# Mutating an antibody Fv against an HPt domain-containing protein

The target is an HPt domain-containing protein from Oceanococcus atlanticus.

Target (residues unprefixed): MAQFGEALPNKLAEIRKLHCAQANPADEALQAYYTAVHRLAGSAGSYGFRPVSEAARVLDRYLSDVIAGEKTYTPAQAEALLQDLAQSIDTRNTSPEG

Starting Fv (heavy chain H:, light chain L:, each numbered sequentially): VH: QVQLQQPGTDLVKPGASVKLSCKASGYNFIYYELHWVKQRPGQGLEWIGNILPLLDDINQNEKFKNKATLTVDKSSSTAYMHLSSLTSEDSAVYYCAIWLIIGYYWGQGTTLTVSS VL: DIVMTQSQKFMSTSVGDRVSVTCKASQNVFFNLAWYQQKPGQSPKALIYSASNRISGVPDRFTGSGSGTDFTLTISDVQSEDLTEYFCEQDVGGSTTFGGGTKLEIK

All structures and outcomes here are computed predictions, untested by experiment.

## Round 1: H:L100T

Due to H:L100T, the predicted interaction is reinforced. In CDR-H3, leucine only grazes Q31, whereas threonine packs against it. Neighboring H:W99 settles onto Y34, T35 and H38, although H:N50 loses its hydrogen bond to R39. The smaller side chain may let the loop sit closer. This variant becomes the template.

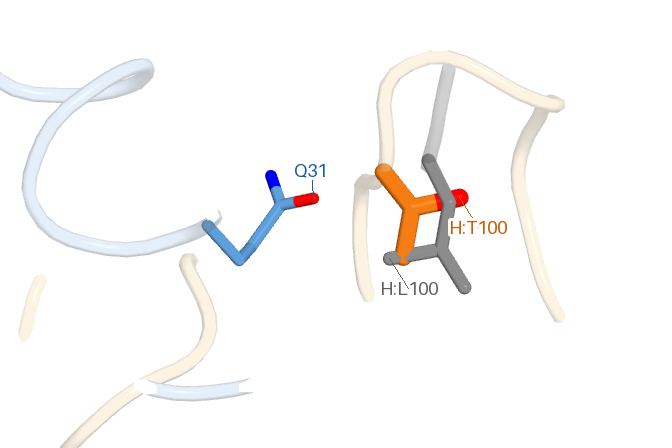
H:L100T beside Q31, with the old side chain gray, the new one orange and target residues blue. In every panel, a dashed line is a polar contact in that particular model; a bond that most other predictions lack is treated as absent in the text.

## Round 2: H:W99Q, L:D91Q, L:V92E

Predicted binding after H:W99Q, L:D91Q and L:V92E is far weaker. L:E92 gains a salt bridge to R57, but neutral L:Q91 gives up the one to R39, and H:Q99 loses tryptophan's packing on Y34, T35 and H38. The losses may outweigh the gain, though their shares cannot be separated. The template stays.

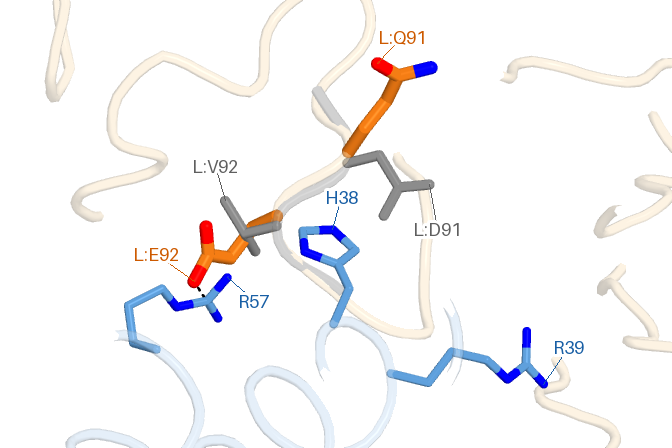
L:V92E and L:D91Q with H38, R39 and R57.

## Round 3: H:N50L, H:I101T, L:D91E

With H:N50L, H:I101T and L:D91E, binding is expected to fall far below the template's. No reliable pose emerges, so new contacts cannot be read. The mutations shrink the side chain resting on Y34, S64 and I67, lengthen the acid engaging H38 and R39, and remove an amide near R39. Any could be responsible, and none is kept.

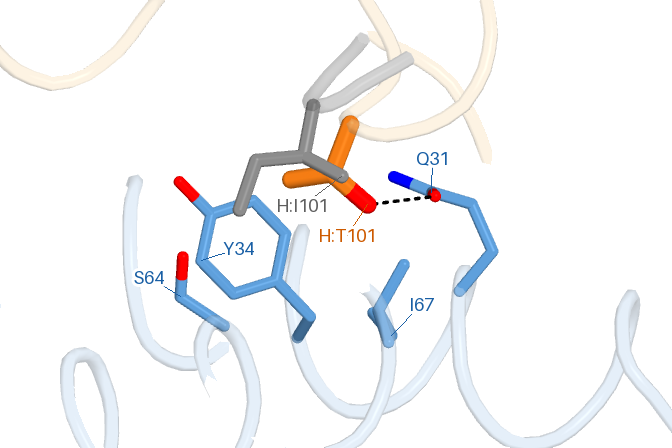
H:I101T with Q31, Y34, S64 and I67.

## Round 4: L:V92Y

Due to L:V92Y, the modelled interaction is undermined. Tyrosine packs on R57, but the backbone hydrogen bond to that residue disappears, as do hydrogen bonds from L:D91 and L:G93 to H38. In this setting the ring seems to disturb CDR-L3's polar contacts. Valine stays.

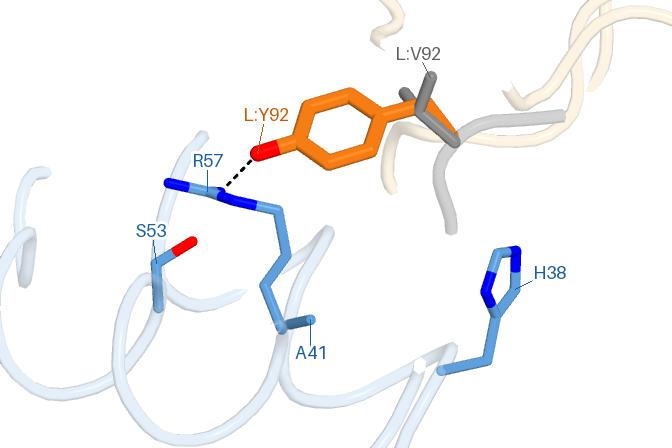
L:V92Y with H38, A41, S53 and R57.

## Round 5: L:F30V

Computed binding after L:F30V is much weaker. Both side chains pack on R57 from CDR-L1, and H:T100 slips off Q31. An aromatic face may suit arginine's flat, charged group better than valine does, but the contacts hardly explain so large a drop. Phenylalanine stays.

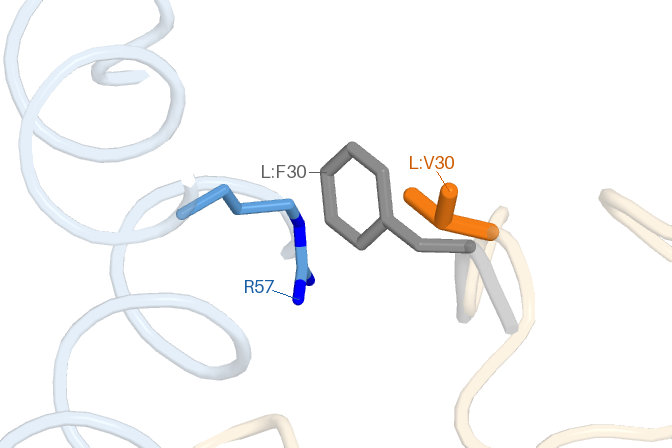
L:F30V beside R57, with the old binder laid onto the new pose.

## Round 6: H:L54F

With H:L54F, binding is expected to decrease relative to the template. Phenylalanine in CDR-H2 packs on L18, which leucine only brushes, but H:N28 loses its packing on E28 and trades a side-chain hydrogen bond for a backbone one. The added bulk may shift the heavy chain. The mutation is dropped.

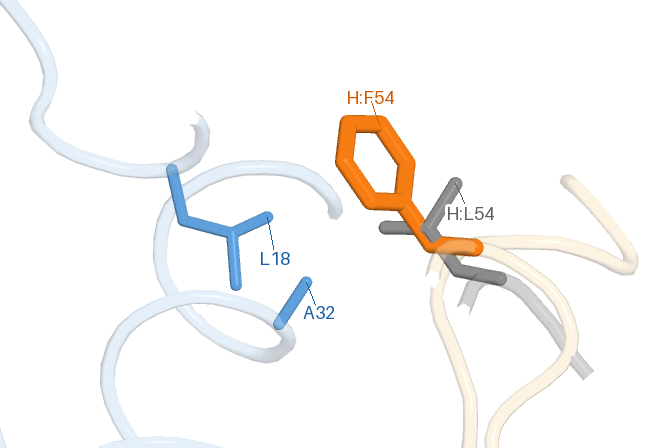
H:L54F with L18 and A32.

## Round 7: H:I101R

H:I101R leaves the predicted interaction essentially undisturbed. Arginine keeps isoleucine's packing on Y34, S64 and I67 and reaches A68, its long aliphatic stem plausibly standing in for the hydrophobic side chain. H:E33 gains packing on R39 while H:T100 loses Q31. The template is unchanged.

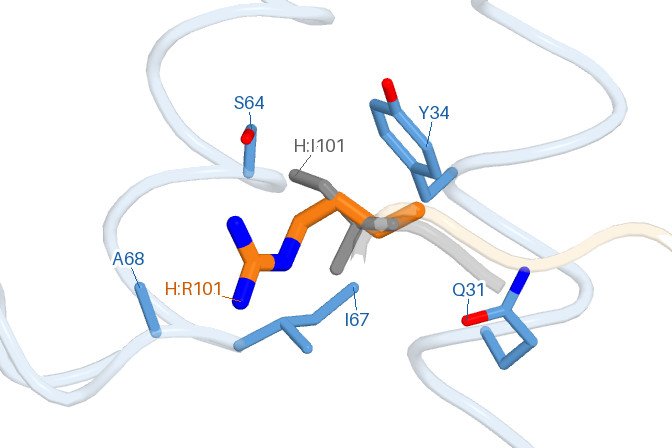
H:I101R with Q31, Y34, S64, I67 and A68.

## Round 8: H:Y31F

Predicted binding after H:Y31F is about the same. Either ring packs on E28 from CDR-H1, suggesting that the hydroxyl contributes little. Tyrosine is retained.

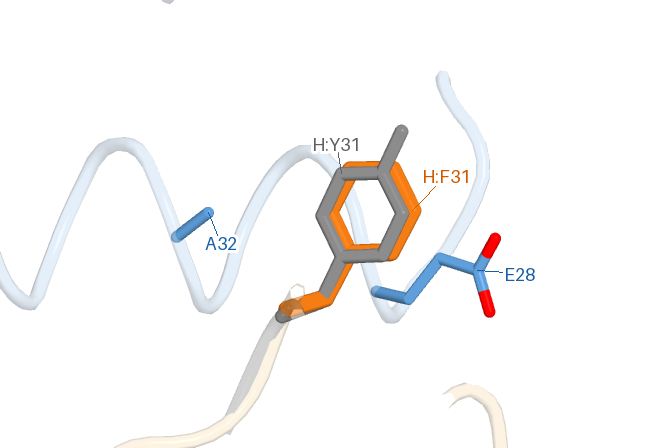
H:Y31F with E28 and A32.

## Round 9: H:Y32F, L:V92Y

Once H:Y32F and L:V92Y are combined, binding is expected to drop sharply. H:F32 still packs on E28 and Q31. L:Y92 lies against G42 and R57, hydrogen bonding to the latter, but H:T100 loses Q31 and H:I101 loses I67. L:V92Y is already unfavorable alone, and the missing H:Y32 hydroxyl may add to that cost. Neither is kept.

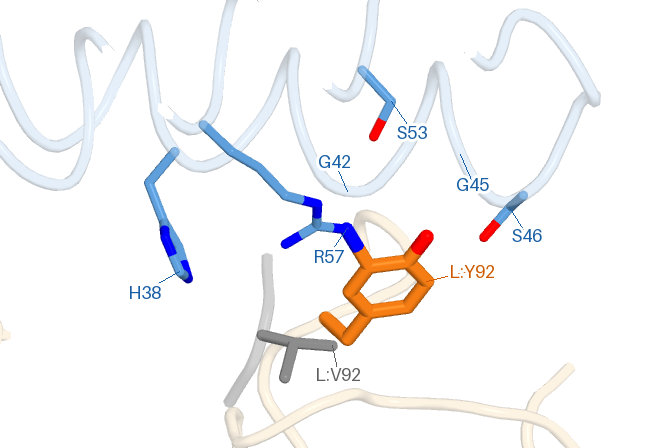
L:V92Y with H38, G42, G45, S46, S53 and R57.

## Round 10: H:N50Y

With H:N50Y, the modelled interaction is largely undisturbed. Asparagine in CDR-H2 scarcely reaches R39, whereas the longer tyrosine packs on it and forms a hydrogen bond. The L:G94 backbone also bonds to R39, but H:T100 loses Q31. The added contacts bring no clear gain, and the template stays.

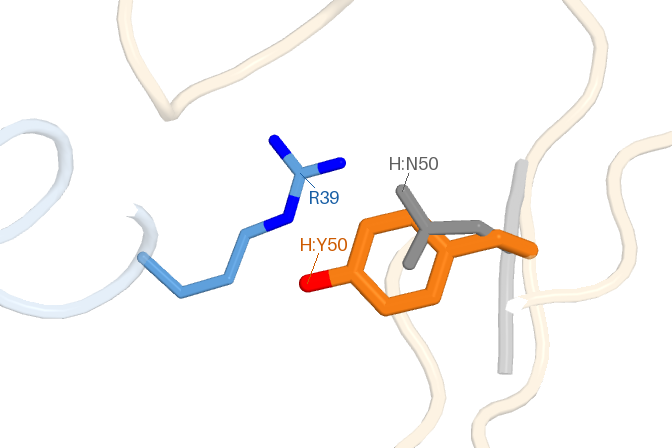
H:N50Y beside R39.

## Round 11: H:W99Y

Computed binding after H:W99Y is roughly the same. Tyrosine gives up the packing on Y34, T35 and H38 and merely skims Q31, while L:D91 loses a hydrogen bond to H38. The contacts do not explain this tolerance. Tryptophan stays.

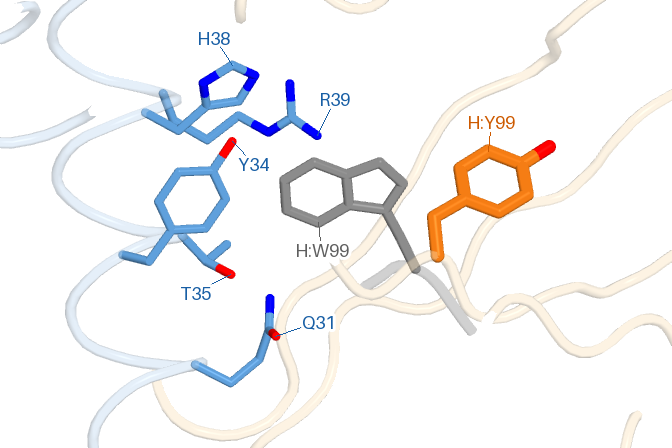
H:W99Y with Q31, Y34, T35, H38 and R39.

## Round 12: H:N28T, H:I101R, L:T96F

With H:N28T, H:I101R and L:T96F, binding is expected to increase relative to the template. H:T28 trades asparagine's packing on E28 for a backbone hydrogen bond, keeping a side-chain bond too. H:Y32 now bonds to E28 and H:N50 to R39. H:R101 packs on Y34 and S64 but not I67, and L:96 has no stable target contact before or after.

The richer hydrogen bonding may outweigh lost CDR-H3 packing on Q31 and T35. Since H:I101R alone is neutral, the gain probably involves the other mutations or their combination. All three enter the template.

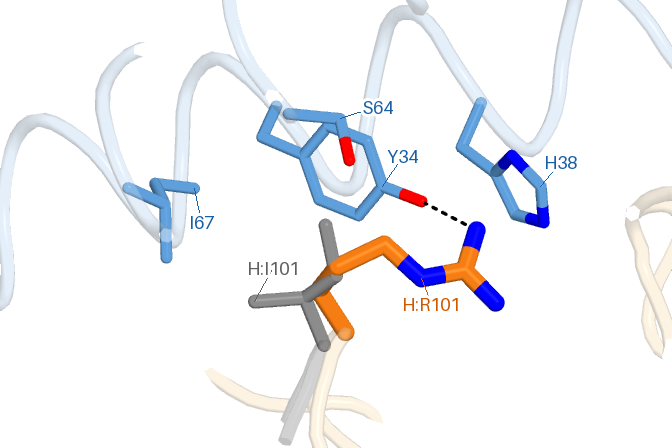
H:I101R with Y34, H38, S64 and I67.

## Round 13: H:T100G, H:R101I, L:V92F

Due to H:T100G, H:R101I and L:V92F, the predicted interaction is severely undermined. H:I101 packs on Q31, Y34 and I67, and L:F92 adds packing on R57. However, H:G100 makes no lasting contact, H:W99 leaves Y34 and H38, and H:Y32 loses its bond to E28. Glycine may loosen CDR-H3, though its effect is not isolated. The template stands.

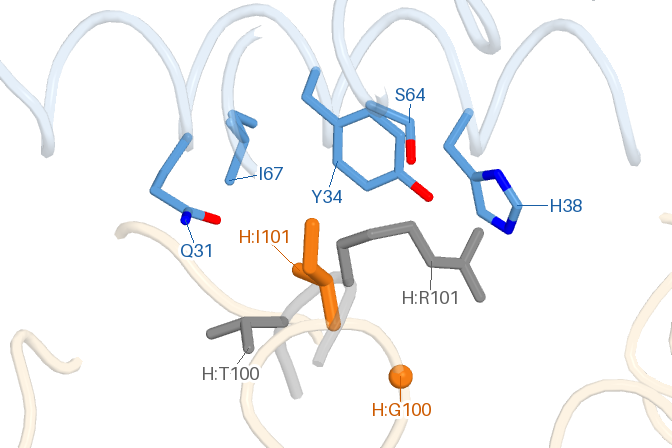
H:R101I and H:T100G with Q31, Y34, H38, S64 and I67.

## Round 14: H:N50Y

Predicted binding after H:N50Y is far weaker on this template. Asparagine now has a hydrogen bond to R39 to lose, and tyrosine only grazes that residue. H:L52 loses T35 and R39 as H:W99 moves onto them, and H:Y32 loses its bond to E28. A ring tolerated in round 10 apparently fits poorly in this arrangement. Asparagine stays.

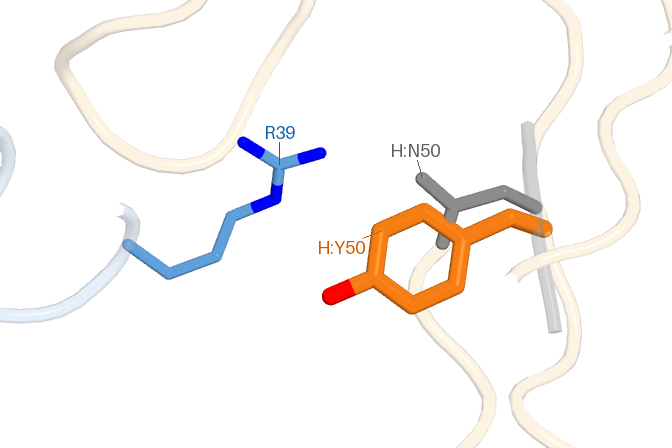
H:N50Y beside R39, with the old binder laid onto the new pose.

## Round 15: L:F31D, L:G94T

With L:F31D and L:G94T, binding is expected to decrease greatly. L:D31 forms a salt bridge to R61 where phenylalanine has no steady contact. Glycine at L:94 lies near R39, G42 and S43, while threonine only brushes S43. Hydrogen bonds from H:N50 to R39 and H:Y32 to E28 vanish. This part of CDR-L3 may lack room for a side chain, though neither mutation is tested alone. Both are dropped.

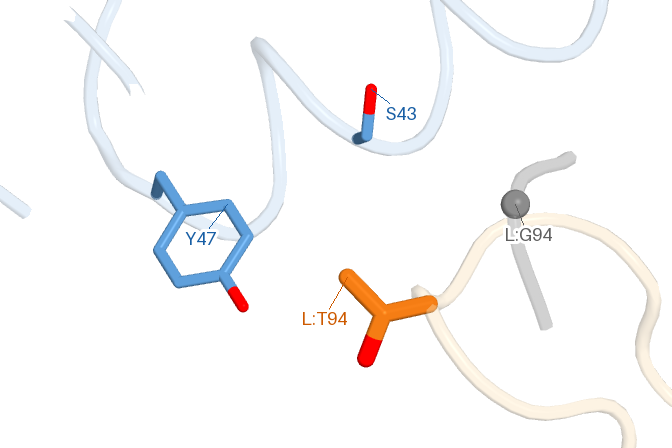
L:G94T with S43 and Y47, with the old binder laid onto the new pose.

## Round 16: L:N32D

L:N32D leaves the computed interaction about as it is. Asparagine in CDR-L1 makes glancing contact with H38 and R57, while the similarly sized aspartate forms a salt bridge to R57. The cost of shedding water from the charges may offset their attraction. The template is unchanged.

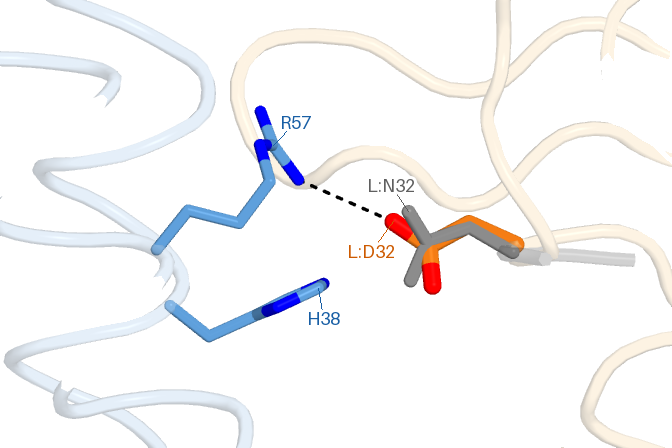
L:N32D with H38 and R57.

## Round 17: L:F31D, L:N32D, L:V92Y

Modelled binding after L:F31D, L:N32D and L:V92Y is about the same. Both aspartates form salt bridges with R57 and R61, while L:Y92 packs on G42 and loses valine's backbone bond to R57. The charge pairing may compensate for the tyrosine. This result also points toward L:G94T as the likelier problem in round 15. The template stays.

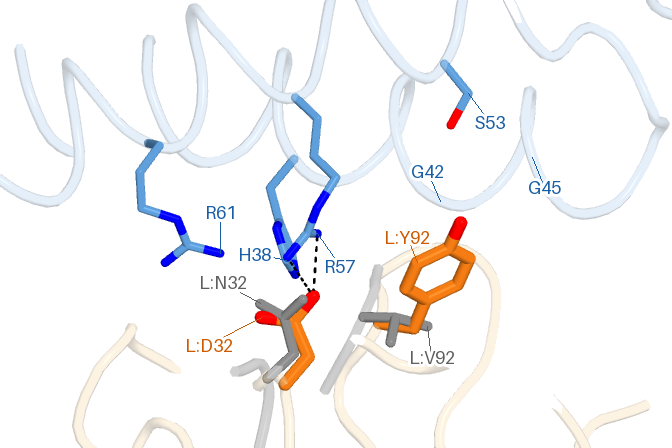
L:V92Y and L:N32D with H38, G42, G45, S53, R57 and R61.

## Round 18: H:L54V, L:N32D

Once H:L54V and L:N32D are combined, binding is expected to increase. L:D32 again pairs with R57. H:V54 keeps leucine's contact with L18, and its CDR-H2 neighbors gain packing: H:L52 on A36, H:L55 on L18 and H:D57 on R39. Because L:N32D alone is neutral on this template, valine likely contributes, alone or in concert, perhaps by letting the loop approach more closely. Both are kept.

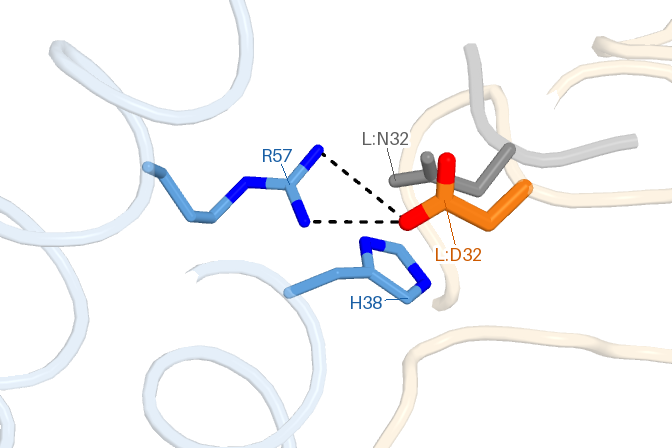
L:N32D with H38 and R57.

## The final design

The best design carries H:N28T, H:L54V, H:L100T, H:I101R, L:N32D and L:T96F. Its interface is modelled with confidence, and it is predicted to bind far better than the starting Fv.

Final sequence: VH: QVQLQQPGTDLVKPGASVKLSCKASGYTFIYYELHWVKQRPGQGLEWIGNILPVLDDINQNEKFKNKATLTVDKSSSTAYMHLSSLTSEDSAVYYCAIWTRIGYYWGQGTTLTVSS VL: DIVMTQSQKFMSTSVGDRVSVTCKASQNVFFDLAWYQQKPGQSPKALIYSASNRISGVPDRFTGSGSGTDFTLTISDVQSEDLTEYFCEQDVGGSFTFGGGTKLEIK

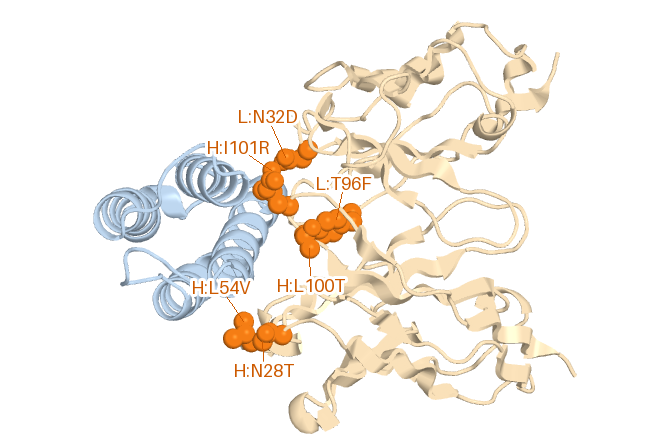
The final complex, with the target pale blue, the binder pale orange and side chains that differ from the start as orange spheres.

## What this target wants from a binder

The predictions favor acidic and small polar partners around R39: salt bridges from H:E33 and H:D57 and a hydrogen bond from H:N50, with H:L52 packing alongside. E28 suits hydrogen-bond donors at H:T28 and H:Y32, plus a ring at H:31. L18 suits compact aliphatic residues at H:V54 and H:L55.

In CDR-H3, they favor threonine at H:100 against Q31, an aromatic at H:99, and arginine or isoleucine at H:101 across Y34, S64 and I67. On the light chain, R57 suits the L:F30 ring and accepts an acid at L:32, while the L:D91 and L:V92 backbones hold H38.

The predictions argue against shrinking L:F30 and against rings at H:54, L:92 or, once asparagine bonds to R39, H:50. Replacing L:D91 or L:G94, or placing glycine at H:100, also looks risky, though the evidence comes only from combined mutations. An extra contact or salt bridge is not enough on its own, and the favored changes tend to help neighboring residues engage the target too.